# Nanobody variants against a bacterial TPP-binding domain protein

The target is a bacterial thiamine pyrophosphate enzyme TPP-binding domain-containing protein.

Target sequence: MNRVEALEIWAKYRGDSPAVTGPSFGGRVLYAIAHRPATIYNMELGYPTAVCLGLALSLPSQRVYAVEGDGSMLAGLATLTTIGRYQPENLVILVIDNRAYVTTGSIPSATSAGTDLVAIAKGAGIAEAHRTTDPAELDRVMARAATEKGPFFIVASIEQEDMRAVGKSAAMPFDIVESSIRFRRTLEDRGLVPPIWAV

Starting nanobody, numbered sequentially along the chain: QVQLVESGGGVVQPGRSLRLSCAASGFTIRDGYVGWYRQAPGKQRELVASIIVSINYKNYADSVKGRFTISRDNSKNTMYLQMNSLKPEDTAVYYCATRIYIDGGIYTYWGQGTQVTVSS

Every structure and every change in binding described here is a computed prediction, not a measurement.

## The CDR loops and target E8, I33 and H35

What does S54W/R99A do to the starting design? Binder S54, in CDR2, grazes target K168. R99, in CDR3, forms a salt bridge with target E8 and hydrogen-bonds to the backbone of target I33.

Result: The variant is far less likely to bind, by the model, and cannot be placed reliably. Losing the salt bridge is a plausible cause, though the bulky tryptophan may contribute.

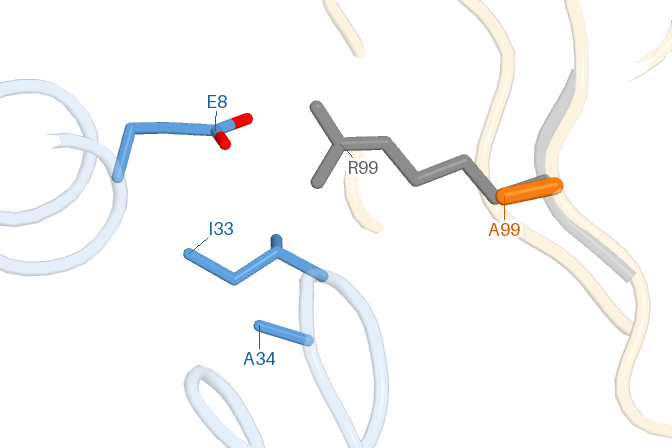
R99A on the earlier pose near target E8, I33 and A34, with the old side chain gray, the new one orange and target residues blue. The close-ups each come from a single predicted structure, whose polar contacts are dashed; the text counts only contacts that most of the models share.

What about Y33V/Y101L? Binder Y33, in CDR1, rests against target I33, and Y101, in CDR3, against target H35.

Result: It comes out far behind in the prediction, with no dependable binding mode. One or both aromatic rings may supply surface that smaller side chains cannot.

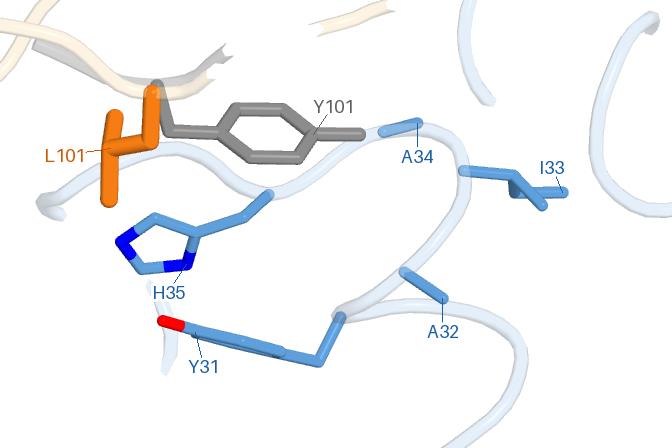
Y101L on the earlier pose, beside target Y31 through H35.

How does N59S/R99Y fare? N59, in CDR2, touches target V4, while R99 pairs with target E8.

Result: This pair is far inferior by the score, and its position is uncertain. Suspicion again falls on the lost arginine, but neither replacement is isolated.

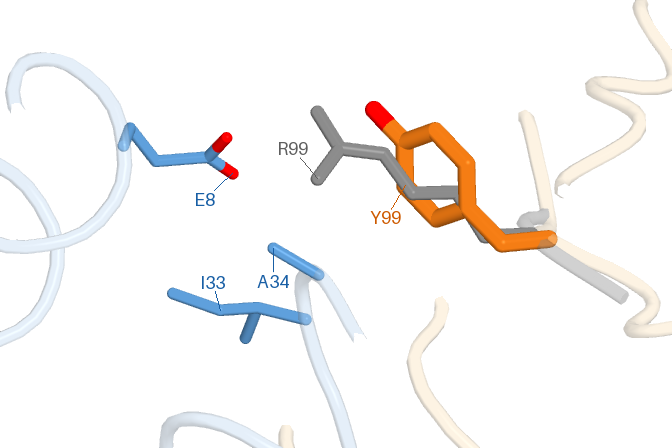
R99Y on the earlier pose, near target E8, I33 and A34.

## CDR3 and the target loop around H35

What happens with Y101F/I106Y? Both positions lie in CDR3, where Y101 contacts target H35 and I106 contacts target A34 and H35.

Result: The variant comes out ahead in the prediction and becomes the incumbent, the design on which further replacements are made. F101 only brushes target H35, but Y106 lies against target Y31 and H35, and its backbone hydrogen-bonds to target H35 and R36. The binder's framework also engages, with Y37 touching and hydrogen-bonding to target E8, and L47 meeting target V4. The gain may therefore reflect how the whole nanobody sits.

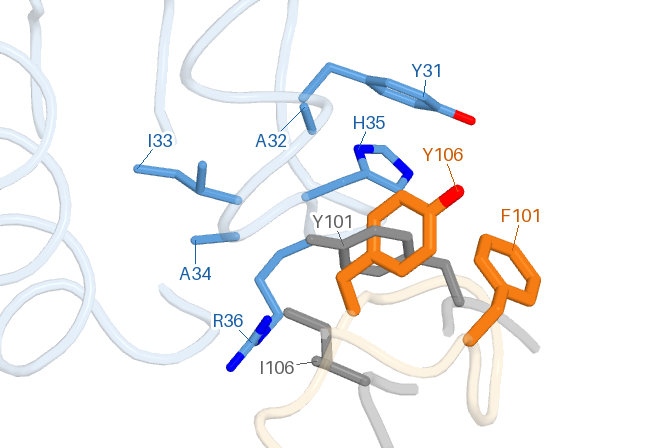
Y101F/I106Y beside target Y31 through R36.

What does the reversal Y106I do, with F101 retained? The tyrosine contacts target Y31, H35 and R36.

Result: A much weaker binder is expected. I106 touches only target A34, the backbone hydrogen bonds disappear, and binder Y37 loses its packing with target E8. Y101F alone appears insufficient to explain the preceding gain.

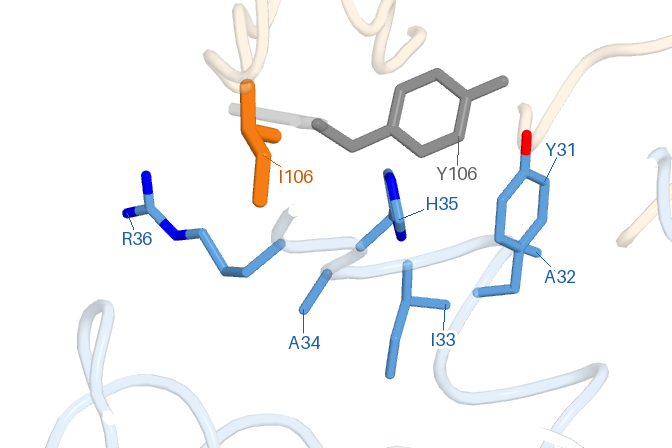
Y106I beside target Y31 through R36.

How does D103N compare? This CDR3 aspartate makes only glancing contact with target P37.

Result: By the score, it is inferior to the incumbent. N103 has no consistent partner, and binder Y57 gains a hydrogen bond to target R3. These contacts do not explain the decline.

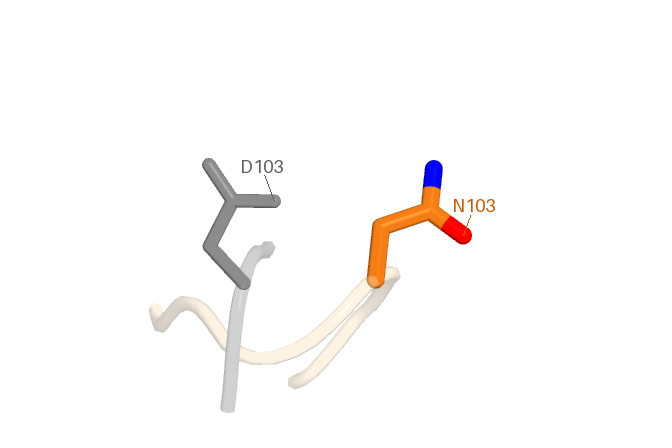
D103N, with the old binder laid onto the new pose and no target residue close enough to draw.

What follows from Y106L? The tyrosine lies against target Y31 and H35, with its backbone bonded to target H35 and R36.

Result: This variant is expected to be a stronger binder and is the new incumbent. L106 gives up the hydrogen bonds but nestles against target I33, A34 and H35, while binder F101 now reaches target Y31. Binder Y33 loses a hydrogen bond to target E8. Leucine branches farther from the backbone than isoleucine, which may let it and F101 fit this surface together.

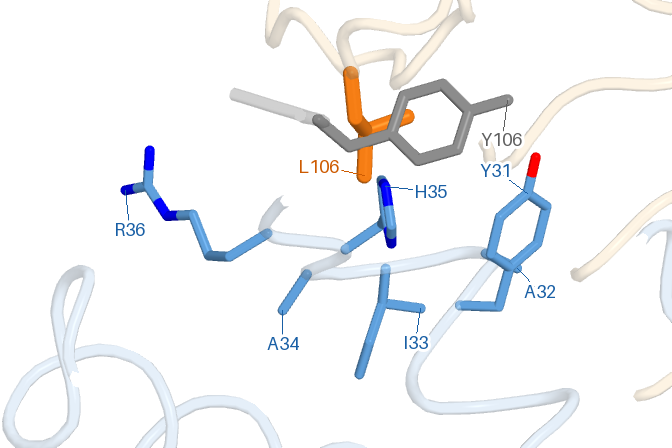
Y106L beside target Y31 through R36.

And L106M, which puts a flexible, unbranched chain where leucine meets target I33, A34 and H35?

Result: The model makes binding far less likely. M106 retains only target H35, and binder Y37 no longer presses against target E8. Shape seems to matter here beyond hydrophobicity.

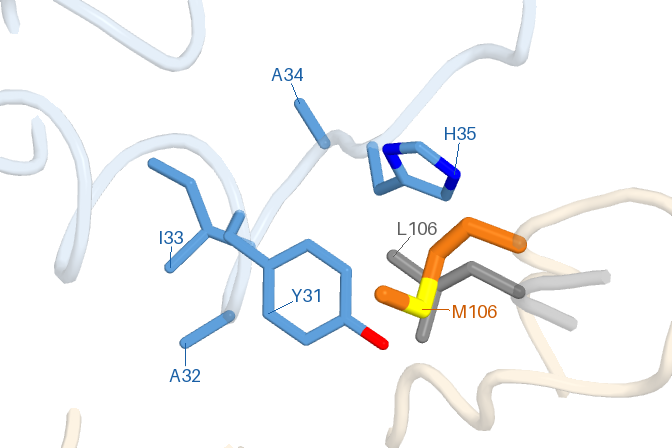
L106M beside target Y31 through H35.

What does F101Y do? It adds a hydroxyl to the ring lying against target Y31 and H35.

Result: It falls far behind in the prediction. Y101 touches target H35 and P37, leaving Y31. Binder Y37 and L47 lose their contacts with target E8 and V4, although binder Y33 and N59 gain hydrogen bonds to target E8 and N2. The hydroxyl may be hard to accommodate, shifting the nanobody.

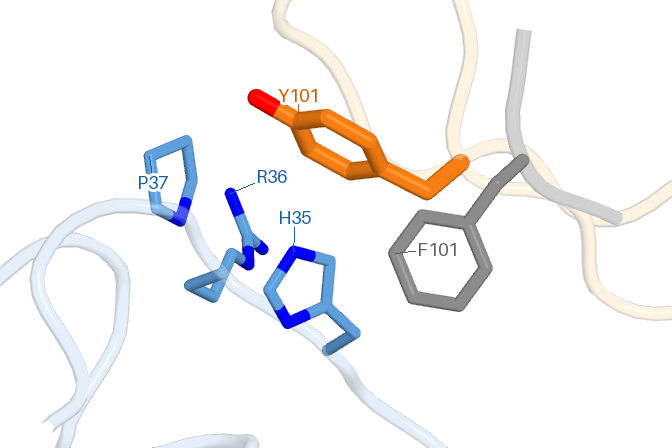
F101Y near target H35, R36 and P37, with the old binder laid onto the new pose.

## CDR2 and CDR3 across the target's helices and loops

How does N59T/R99Y affect the incumbent? N59 touches target N2 and V4. R99 keeps its salt bridge to target E8, and both packs against target I33 and bonds to its backbone.

Result: The variant is far inferior by the score. T59 keeps the same neighbors, and Y99 still touches target I33 and hydrogen-bonds to E8. The missing charge pair and backbone bond are likely costs, though the threonine may share responsibility.

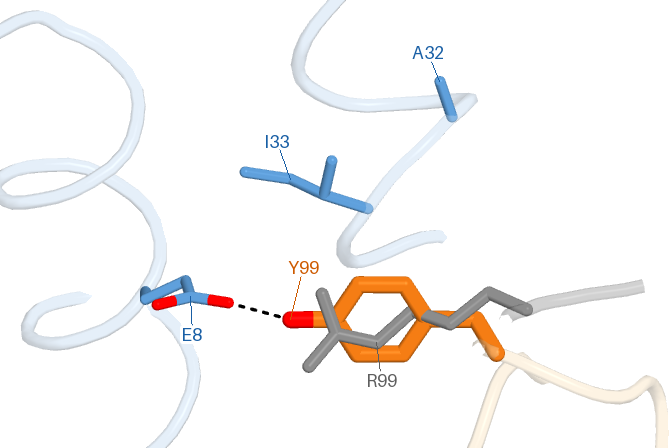
R99Y near target E8, A32 and I33.

What about I55Q in CDR2? The isoleucine sits among target F25, V166, G167 and A170, sharing a backbone hydrogen bond with G167.

Result: It is expected to be a weaker binder. Q55 keeps that bond and target F25, but trades its other packing for target S169. A polar amide probably suits this largely nonpolar patch less well.

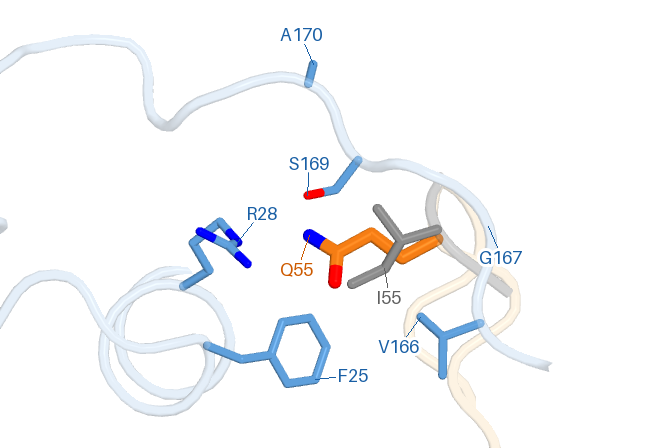
I55Q among target F25, V166, G167, S169 and A170.

What happens when L106F brings an aromatic ring to leucine's place against target I33, A34 and H35?

Result: In the prediction it comes out far behind. F106 touches the same residues, yet binder Y37 and L47 disengage from target E8 and V4. The ring may alter how the framework sits, although size alone cannot explain this, since tyrosine here allows those contacts.

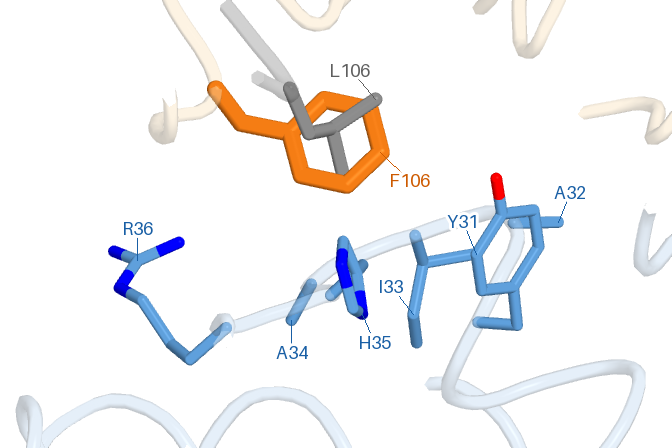
L106F beside target Y31 through R36.

## CDR1, CDR2 and the surface around target V4

How does N59K fare, placing a long, positive side chain where asparagine meets target N2 and V4?

Result: Binding is far less likely, by the model, and no convincing arrangement emerges. Lysine may be too long for the space, or its charge may be costly to bury.

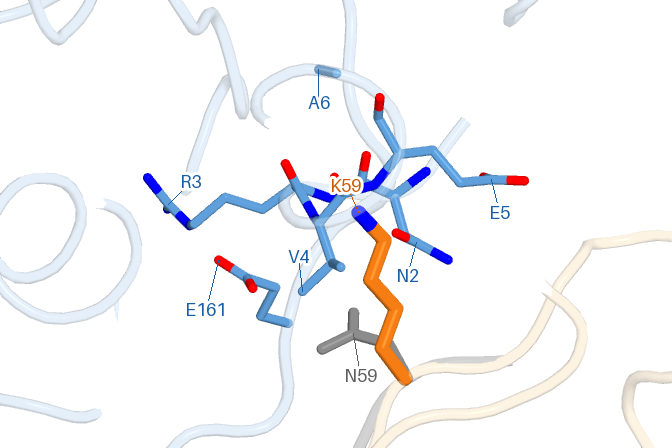
N59K on the earlier pose, near target N2 through A6 and E161.

What does Y33F/S50K do? Binder Y33 rests on target I33, and S50, in CDR2, just reaches target V4.

Result: A much weaker binder is expected, with no reliable placement. Crowding by lysine seems a likelier cause than the missing tyrosine hydroxyl, but the two are not tested separately.

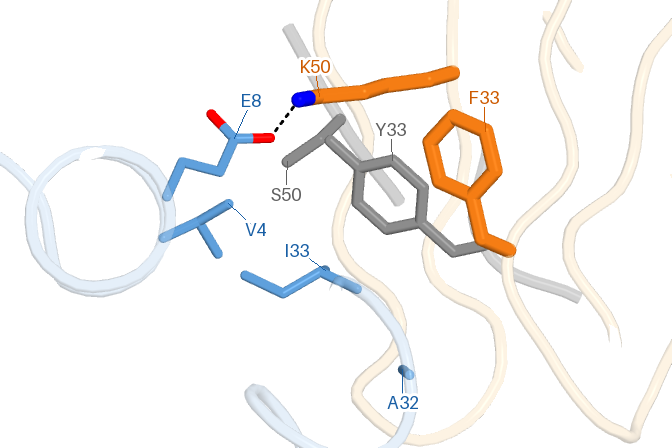
Y33F/S50K near target V4, E8, A32 and I33.

And Y57I? This CDR2 tyrosine lies against target F25, V29, E161 and V166 and hydrogen-bonds to E161.

Result: By the score it is far inferior, and the complex is poorly defined. Isoleucine probably cannot span this patch, and its side chain offers no hydrogen bond.

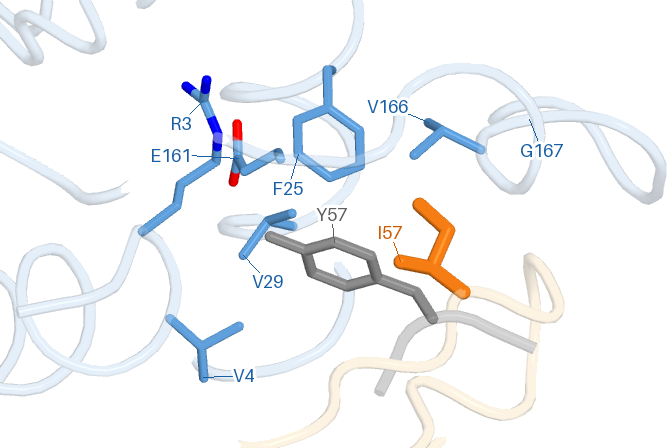
Y57I on the earlier pose, among target F25, V29, E161 and V166.

What comes of Y33M, which exchanges the ring touching target I33 for a flexible chain?

Result: It is about level in the prediction, so the incumbent stays. M33 contacts target V4, E8 and I33 and makes a backbone hydrogen bond with target A32. Binder S54 and N56 gain hydrogen bonds, while binder I55 and R99 lose some packing. Gains and losses may cancel.

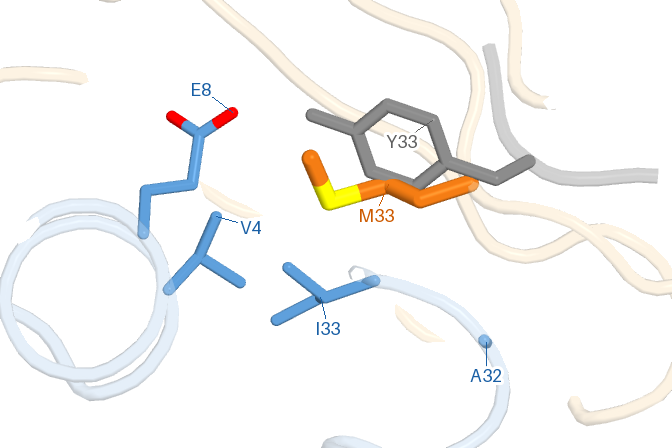
Y33M near target V4, E8, A32 and I33.

How does Y57W compare? It enlarges the ring that touches target F25, V29 and V166 and bonds to E161.

Result: The variant is less likely to bind, by the model. W57 keeps those neighbors and adds target R3 and V4, but loses the hydrogen bond, and binder I55 loses packing against target G167. The extra surface apparently does not compensate.

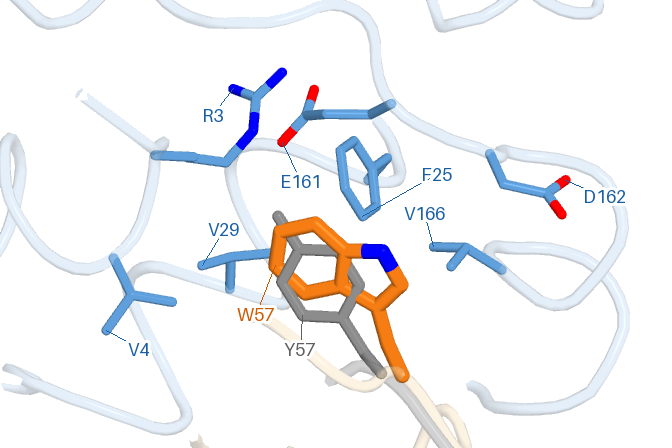
Y57W among target R3, V4, F25, V29, E161 and V166.

What does N59Q do, lengthening by one carbon the amide side chain beside target N2 and V4?

Result: It ends up far behind in the prediction. Q59 keeps both neighbors and hydrogen-bonds to target N2, and binder N56 bonds to the backbone of target A165. However, binder Y37 and L47 let go of target E8 and V4, suggesting that the longer chain pushes the framework away.

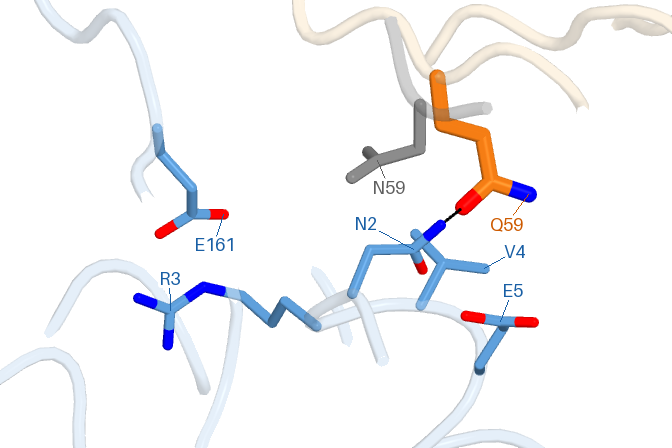
N59Q near target N2 through E5 and E161.

## What this target wants from a binder

The best design in the series carries Y101F/I106L relative to the start. It is expected to be a much stronger binder, and its predicted interface is moderately confident.

Final sequence: QVQLVESGGGVVQPGRSLRLSCAASGFTIRDGYVGWYRQAPGKQRELVASIIVSINYKNYADSVKGRFTISRDNSKNTMYLQMNSLKPEDTAVYYCATRIFIDGGLYTYWGQGTQVTVSS

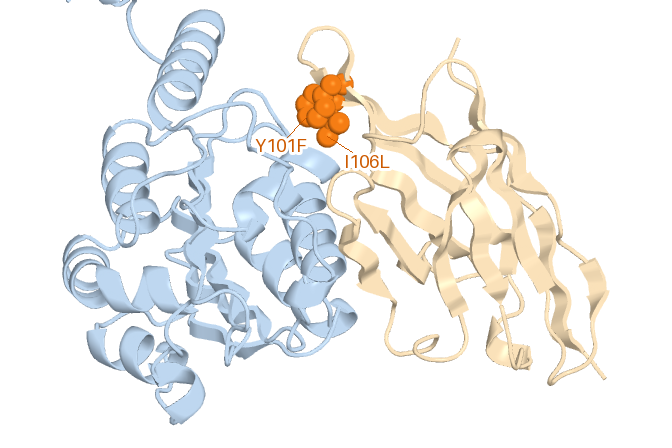
The final complex, with the target pale blue, the binder pale orange and side chains that differ from the start as orange spheres.

In CDR3, the predictions favor phenylalanine at 101 against target Y31 and H35, and leucine at 106 against target I33, A34 and H35. They prefer aspartate to asparagine at 103, for unclear reasons. Arginine at 99, paired with target E8, looks worth keeping, although it is never replaced alone.

In CDR2, they favor nonpolar isoleucine at 55, a tyrosine at 57 that both packs and bonds to target E161, and compact asparagine at 59. CDR1 position 33 accepts tyrosine or methionine.

The predictions argue against isoleucine, methionine or phenylalanine at 106, a hydroxyl on the ring at 101, glutamine at 55, isoleucine or tryptophan at 57, and longer side chains at 59. Several large predicted losses coincide with framework Y37 and L47 leaving target E8 and V4, so a replacement is best judged across the whole interface, even when its own contacts look intact.